User: The target is the sensory transduction regulator from Desulfovibrio.

Target sequence: MTTEELQKILQTEGYIAHVDDDGDLTFKAQGRTLYMTLSEDDPTYLRIFTDLTVPADKADELAVLREGNRLECKLKCVKCMLLDQDEERYFIRVAIECFSDTEILEEEITRYIDIVCAAHFELGQTLLM

Starting minibinder: REFLRYMPGNERAFVKEARKLGLSEEDIEKILDGIDNGDAEEALEYMTEEQQEAMDAFFESLR

The predicted pose of the binder on its target:
């Protein structure tokens, strides 16, 4: 599967997809900026993700890890990863990662996007509110 | 315009139909940004009256 094939699938489903400076697909869905990437070593391995930054005065590391785990238990297919932290903030990635091809994605891509968006929404509701 | 009332949750249908009506990708993005910002009148400036009427008819047909 190629980036061009993936972009066409997104366009067919009514997303407006761009290739960014890093060569990754980016598009908006449900008020969020999402990314799609294919592994360099294996173009059948897909990642769909969006990120959340949580200020350190809103939550601590345990709260972040607990909410991420809760969402992974609740929702299908999703990973909630604390990628980095410093004294000011936590960087969290919500992702679906899977082996796929064009035929599978033509049927499943919107469901995957919906799951990522739902997880990102709940993460924000819990950690930023 | 009536289609603006149905846009929340129907952005993908709007994009597909707007492409059929001949709007550019750039103008479609500007329309969506305007609607997200609560500026529906500015968003409509990127559409001709005929395109607006066609979009109204399209969304009416989905009801």
């Amino acid at each position: 599967m190629t980036t061009e094939e993936l972009q066409k699938i997104l366009q067919t489903e009514g997303y407006i997809a761009h290739v960014d400076d890093d060569g990754d697909l980016t598009f908006k869905a449900q008020g969020r900026t999402l990314y799609m990437t294919l592994s360099e070593d294996d173009p059948t391995y897909l990642r769909i993700f969006t990120d959340l930054t949580v200020p350190a005065d809103k939550a601590d590391e345990l709260a972040v890890l607990r909410e991420g785990n809760r969402l992974e238990c609740k929702l299908k297919c999703v990973k909630c990863m604390l990628l980095d932290q410093d004294e000011e903030r936590y960087f969290i990635r919500v992702a679906i990662e899977c082996f796929s091809d064009t035929e599978i994605l033509e049927e499943e891509i919107t469901r995957y996007i919906d799951i990522v968006c739902a997880a990102h929404f709940e993460l924000g509701q819990t950690l930023l509110m | 315009r009536e289609f603006l009332r149905y846009m929340p949750g129907n952005e993908r249908a709007f994009v597909k139909e707007a492409r059929k009506l001949g709007l550019s990708e750039e103008d479609i993005e500007k329309i969506l940004d305007g609607i997200d910002n609560g500026d529906a009148e500015e968003a409509l400036e990127y559409m001709t009256e005929e395109q607006q009427e066609a979009m109204d008819a399209f969304f009416e047909s989905l009801r």

All structures and binding outcomes here are computed predictions, not laboratory measurements.

If the starting binder acquires Glu17Lys/Arg19Gln, which way does binding move?

Expert: Sharply downward, the predictions say. Both positions lie in the binder's first helix, where Arg19 hydrogen-bonds to the backbone of target Gln11 and Tyr15, while Glu17 has no lasting contact. The variant cannot be placed reliably on the target. Glutamine may be too short to replace arginine, though the charge reversal at 17 could also matter.

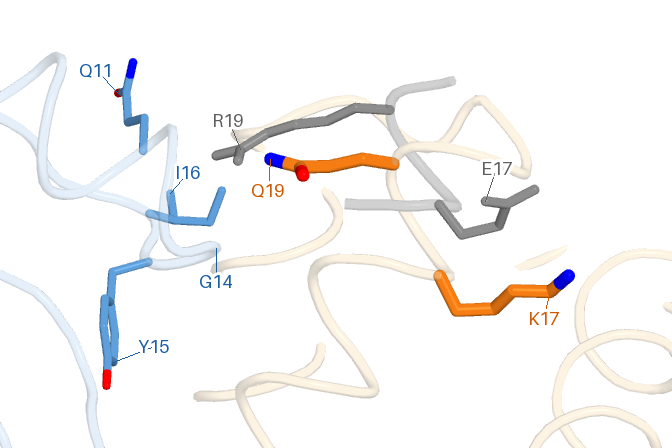
Arg19Gln and Glu17Lys are shown with target Gln11, Gly14, Tyr15 and Ile16, with old side chains gray, new ones orange and target residues blue. In every panel, a dashed line is a polar contact in that particular model; a bond that most other predictions lack is treated as absent in the text.

User: Predict the consequence of Glu29Tyr/Leu32Trp for target engagement.

Expert: Much weaker engagement is expected. In the binder's second helix, Glu29 rests against target Ile16 and His18 and hydrogen-bonds to the histidine, while Leu32 grazes target Ile16. No dependable pose emerges for the variant, perhaps because the aromatic rings crowd this patch.

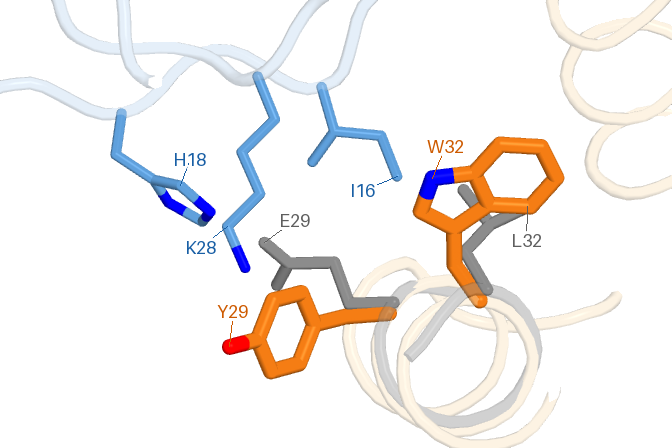
Glu29Tyr/Leu32Trp is overlaid on the earlier pose beside target Ile16, His18 and Lys28.

User: Does Lys16Arg/Arg19Ser/Glu25Ile leave the target bound more firmly?

Expert: No, less firmly, by prediction. Binder Lys16 lies against target Glu13 and Gly14, and binder Glu25, in the second helix, hydrogen-bonds to target Gln11. Serine lacks the reach of Arg19, and an isoleucine side chain cannot hydrogen-bond, but the variant's placement is uncertain and no single mutation can be blamed.

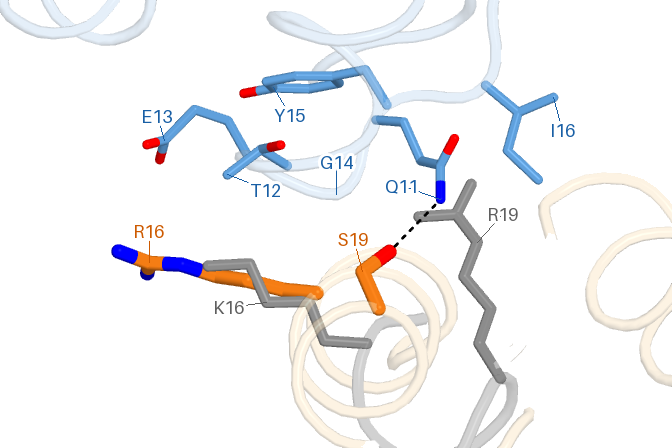
Lys16Arg and Arg19Ser appear with target Gln11 through Ile16.

User: Can I order Arg19Gly/Glu25Trp without worrying about losing binding?

Expert: No, predicted binding drops. This removes the binder side chains that hydrogen-bond to target Gln11 and the Tyr15 backbone, and glycine tends to loosen a helix. Either could contribute, though there is no trustworthy pose to show it.

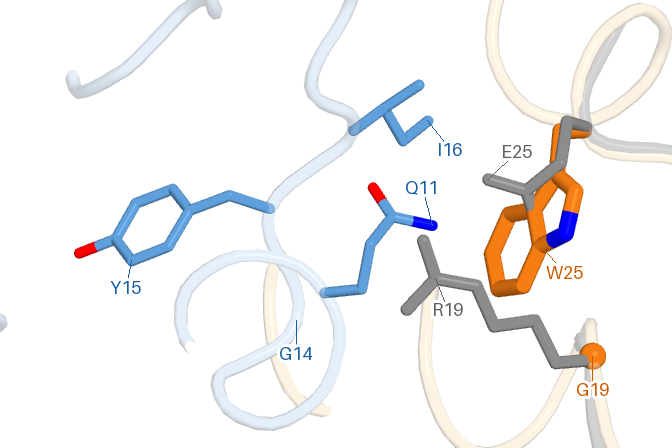
Arg19Gly/Glu25Trp is overlaid on the earlier pose near target Gln11, Gly14, Tyr15 and Ile16.

User: Would Lys16Ile/Ile28Met/Glu29Arg compromise the binder's hold?

Expert: Yes, the modelled hold weakens. Binder Ile28 and Glu29 both sit against target Ile16, so a more flexible side chain and a reversed charge may disturb that fit. Position 16 also loses its positive charge beside target Glu13. The new contacts are unresolved, and the starting binder remains the best design so far.

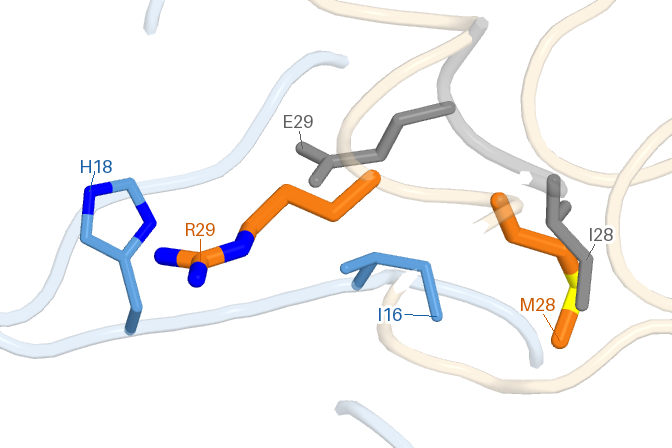
Ile28Met and Glu29Arg are shown with target Ile16 and His18.

User: Suppose it acquires Tyr6Arg/Asp36Phe. Where does binding go?

Expert: Upward in the predictions, making this the best design so far. Asp36, in the binder's second helix, has no stable contact, whereas Phe36 settles against target Gly31. Glycine leaves its backbone exposed, which plausibly suits a flat ring. Loop position 6 makes no steady contact before or after, although this pair alone cannot separate the two mutations.

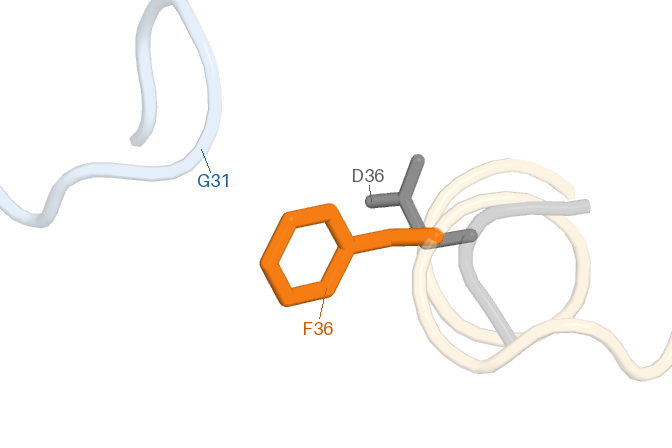
Asp36Phe is shown beside target Gly31.

User: What does adding Leu4Asn/Met7Asp do to engagement?

Expert: Computed engagement strengthens, and both mutations carry forward. Neither of these binder loop positions touches the target consistently, before or after, and binder Arg12 loses its salt bridge and hydrogen bond to target Glu13. The contacts do not explain the gain.

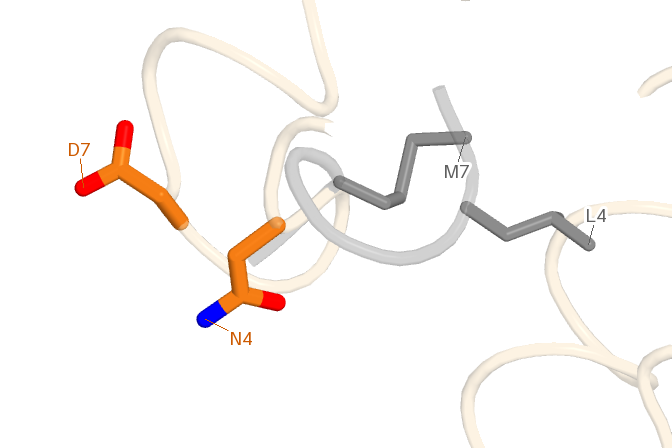
Leu4Asn/Met7Asp is shown with the old binder overlaid on the new pose.

User: Is the target held more firmly with Glu11Leu/Glu29Asn?

Expert: No, the predicted hold is far weaker. In the best design so far, Glu11 of the first helix lies against target Ala29 and hydrogen-bonds to the backbone of target Gln30. Leucine cannot keep that bond, and the shorter Asn29 may miss target His18. Both explanations are inferences, since the variant has no reliable pose.

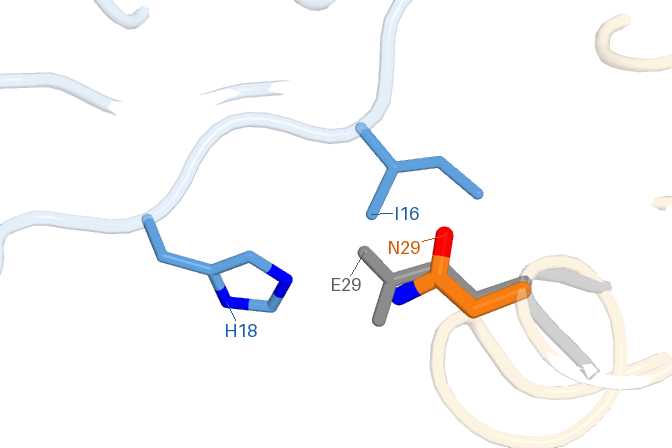
Glu29Asn is overlaid on the earlier pose with target Ile16 and His18.

User: Could I order Arg5Leu without sacrificing binding?

Expert: Yes, binding is expected to improve, and Leu5 is kept. Arg5, in the binder's opening loop, has no persistent contact, but the backbone of Leu5 hydrogen-bonds to target Gln30. Binder Glu11 also gains a hydrogen bond to that glutamine, while binder Arg12 leaves target Gly14. Leucine may help indirectly, by positioning the loop.

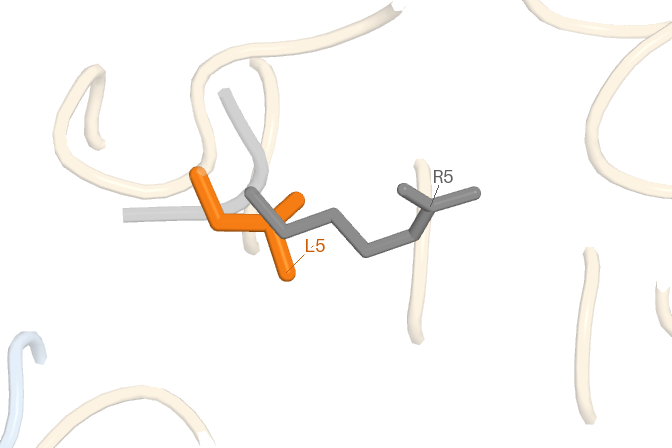
Arg5Leu is shown with no target residue near enough to draw.

User: Is Phe36Asp likely to compromise the hold?

Expert: Yes, the predicted loss is large. Binder Phe36 now covers target Gln30 and Gly31, whereas aspartate only brushes Gly31. Binder Leu5 and Glu11 lose their newly gained bonds to target Gln30, and binder Arg12 loses a hydrogen bond to target Tyr15 while returning to Gly14. This single reversal isolates position 36, suggesting that the ring steadies the wider interface.

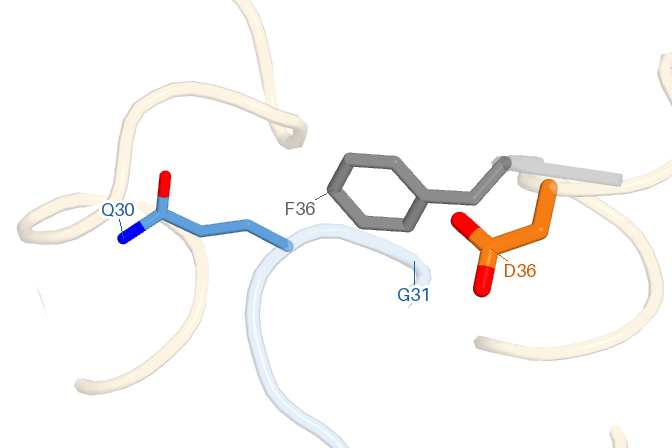
Phe36Asp appears with target Gln30 and Gly31.

User: If the best design so far takes Arg6Tyr/Phe36Asp together, which way does binding move?

Expert: Downward, as modelled. Asp36 again just skims target Gly31, and Tyr6 loses the faint touch of Arg6 on target Gln30. The same bonds to Gln30 disappear, and binder Pro8 parts from target Asp114. The drop is milder than with Phe36Asp alone, which points to Phe36 rather than Arg6 as the source of the earlier gain.

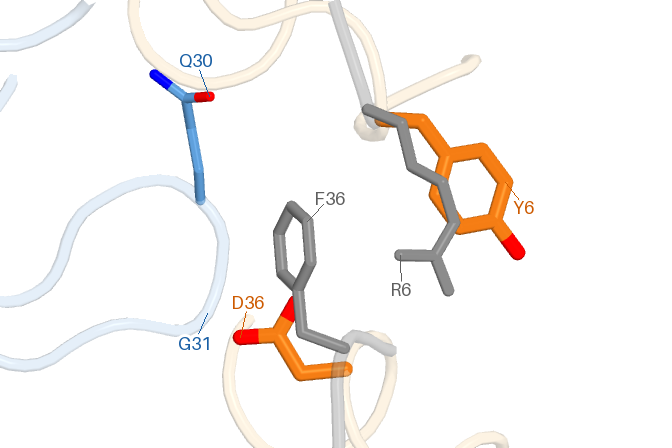
Arg6Tyr/Phe36Asp appears with target Gln30 and Gly31.

User: Predict how Asn10Leu/Glu25Asp/Glu45Ser affects engagement.

Expert: Stronger engagement is predicted, and all three mutations stay. Binder Asp25, like the longer glutamate, hydrogen-bonds to target Gln11 and leans on target Ile16. Positions 10 and 45, in the binder's first and third helices, make no steady contact either way. With the contacts unchanged, the cause is unclear.

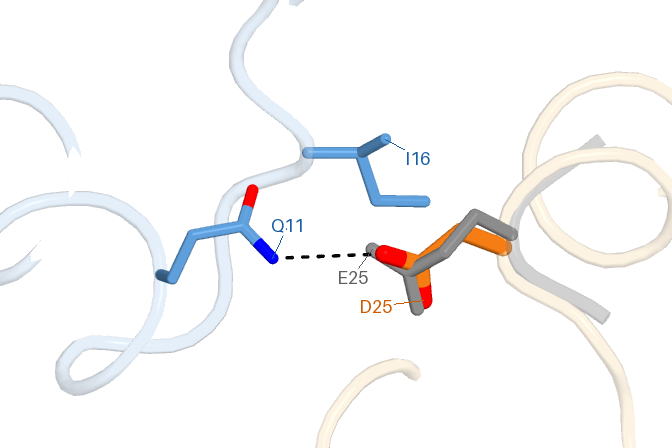
Glu25Asp is shown with target Gln11 and Ile16.

User: I'm curious whether Arg12Ala leaves the target more firmly bound.

Expert: No, much less firmly, according to the predictions. From the binder's first helix, Arg12 lies against target Tyr15 and Thr110, hydrogen-bonds to that tyrosine and forms a salt bridge with target Asp114. Alanine has neither the reach nor the charge, and no convincing pose remains. This single mutation suggests that Arg12 is an anchor.

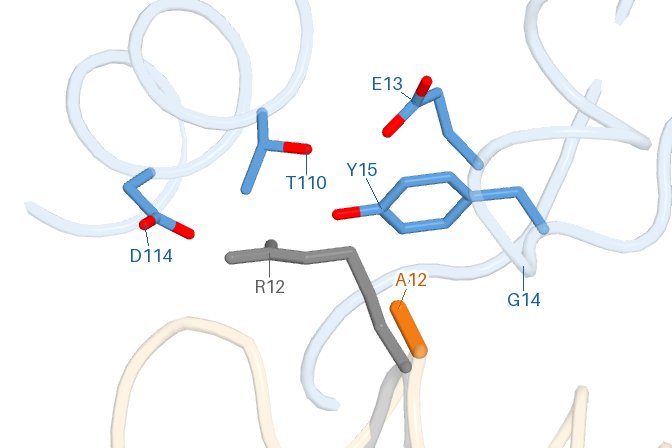
Arg12Ala is shown with target Glu13, Gly14, Tyr15, Thr110 and Asp114.

User: Can I order Leu5Met and expect to keep binding?

Expert: No, computed binding falls. Met5 makes no lasting contact, so the binder loop's backbone bond to target Gln30 goes, as does the bond Glu11 gained alongside it. Neither methionine nor arginine supports this arrangement, so leucine's branched shape may matter more than hydrophobicity alone.

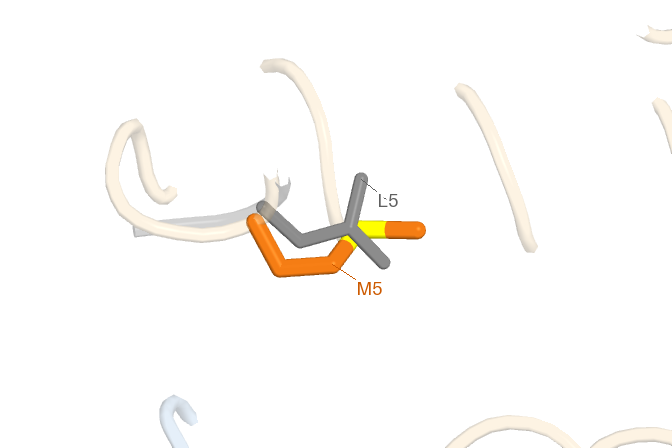
Leu5Met is shown with no target residue close enough to include.

User: Would Lys16Thr/Arg19Ile loosen the binder's grip?

Expert: Yes, the modelled grip is far weaker. Binder Thr16 only grazes target Gly14, where lysine lies along Glu13 and Gly14, and Ile19 loses arginine's bonds to the target backbone. Hydrogen bonds from binder Leu5, Glu11 and Arg12 are lost too. These shorter, branched side chains probably cannot span the gap.

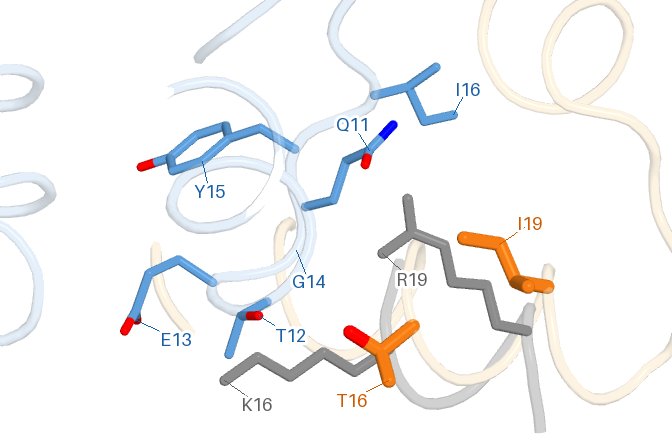
Lys16Thr/Arg19Ile appears with target Gln11 through Ile16.

User: With Lys16Ser/Asp25Met in the best design so far, which direction does binding take?

Expert: Steeply downward, by prediction. Serine is probably too short to reach target Glu13 and Gly14, and methionine is a poor substitute for the aspartate that hydrogen-bonds to target Gln11. The variant's position on the target is uncertain, and the two effects cannot be separated.

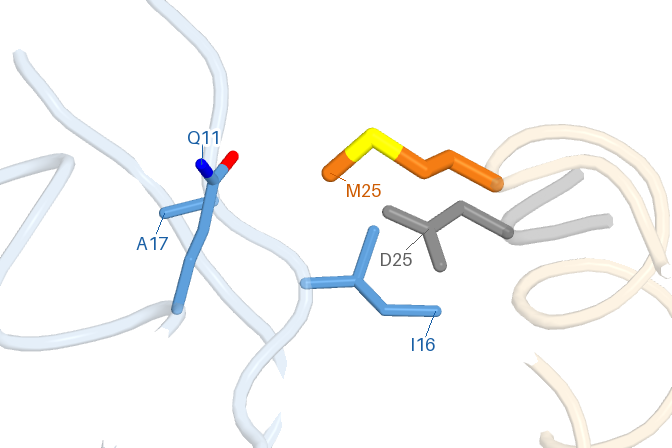
Asp25Met is overlaid on the earlier pose with target Gln11, Ile16 and Ala17.

User: Which design is best overall, and what does this target want from a binder?

Expert: The best carries Leu4Asn/Arg5Leu/Tyr6Arg/Met7Asp/Asn10Leu/Glu25Asp/Asp36Phe/Glu45Ser. It is predicted to bind far better than the starting design, with a confidently modelled interface.

Final sequence: REFNLRDPGLERAFVKEARKLGLSDEDIEKILDGIFNGDAEEALSYMTEEQQEAMDAFFESLR

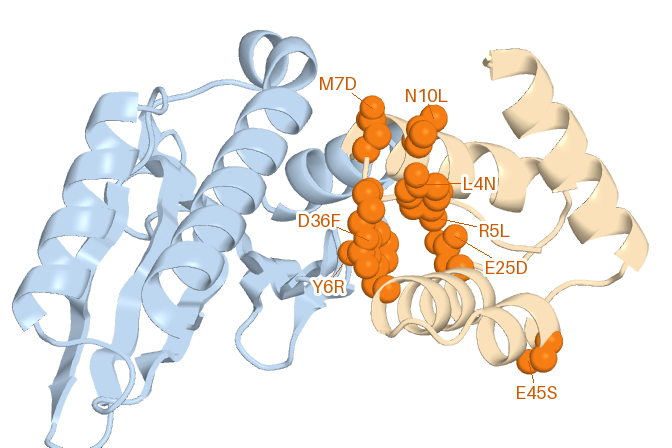
The final complex shows the target in pale blue and the binder in pale orange, with side chains that differ from the start as orange spheres.

The predictions favor a binder that meets the target with two helices and a loop. Single mutations give the clearest support to three binder residues: Arg12, long and positive, reaching target Tyr15 and Asp114; Phe36, laying a ring over target Gln30 and Gly31; and Leu5, whose backbone bonds to target Gln30.

Other preferences are less certain because they come from combined mutations. In the binder's first helix, the predictions favor Glu11 beside target Gln30, Lys16 along target Glu13 and Gly14, and Arg19 donating hydrogen bonds to the target backbone. In the second, they favor acidic side chains at 25 and 29 for target Gln11 and His18, with hydrophobic Ile28 against target Ile16. Binder Asp33 forms a salt bridge with target Lys28 but is untested.

The changes to avoid, on these predictions, are shortening the binder's basic side chains at 12, 16 and 19, replacing its hydrogen-bonding acids with hydrophobic residues, putting bulky rings at 29 and 32 together, and trading the ring at 36 for aspartate.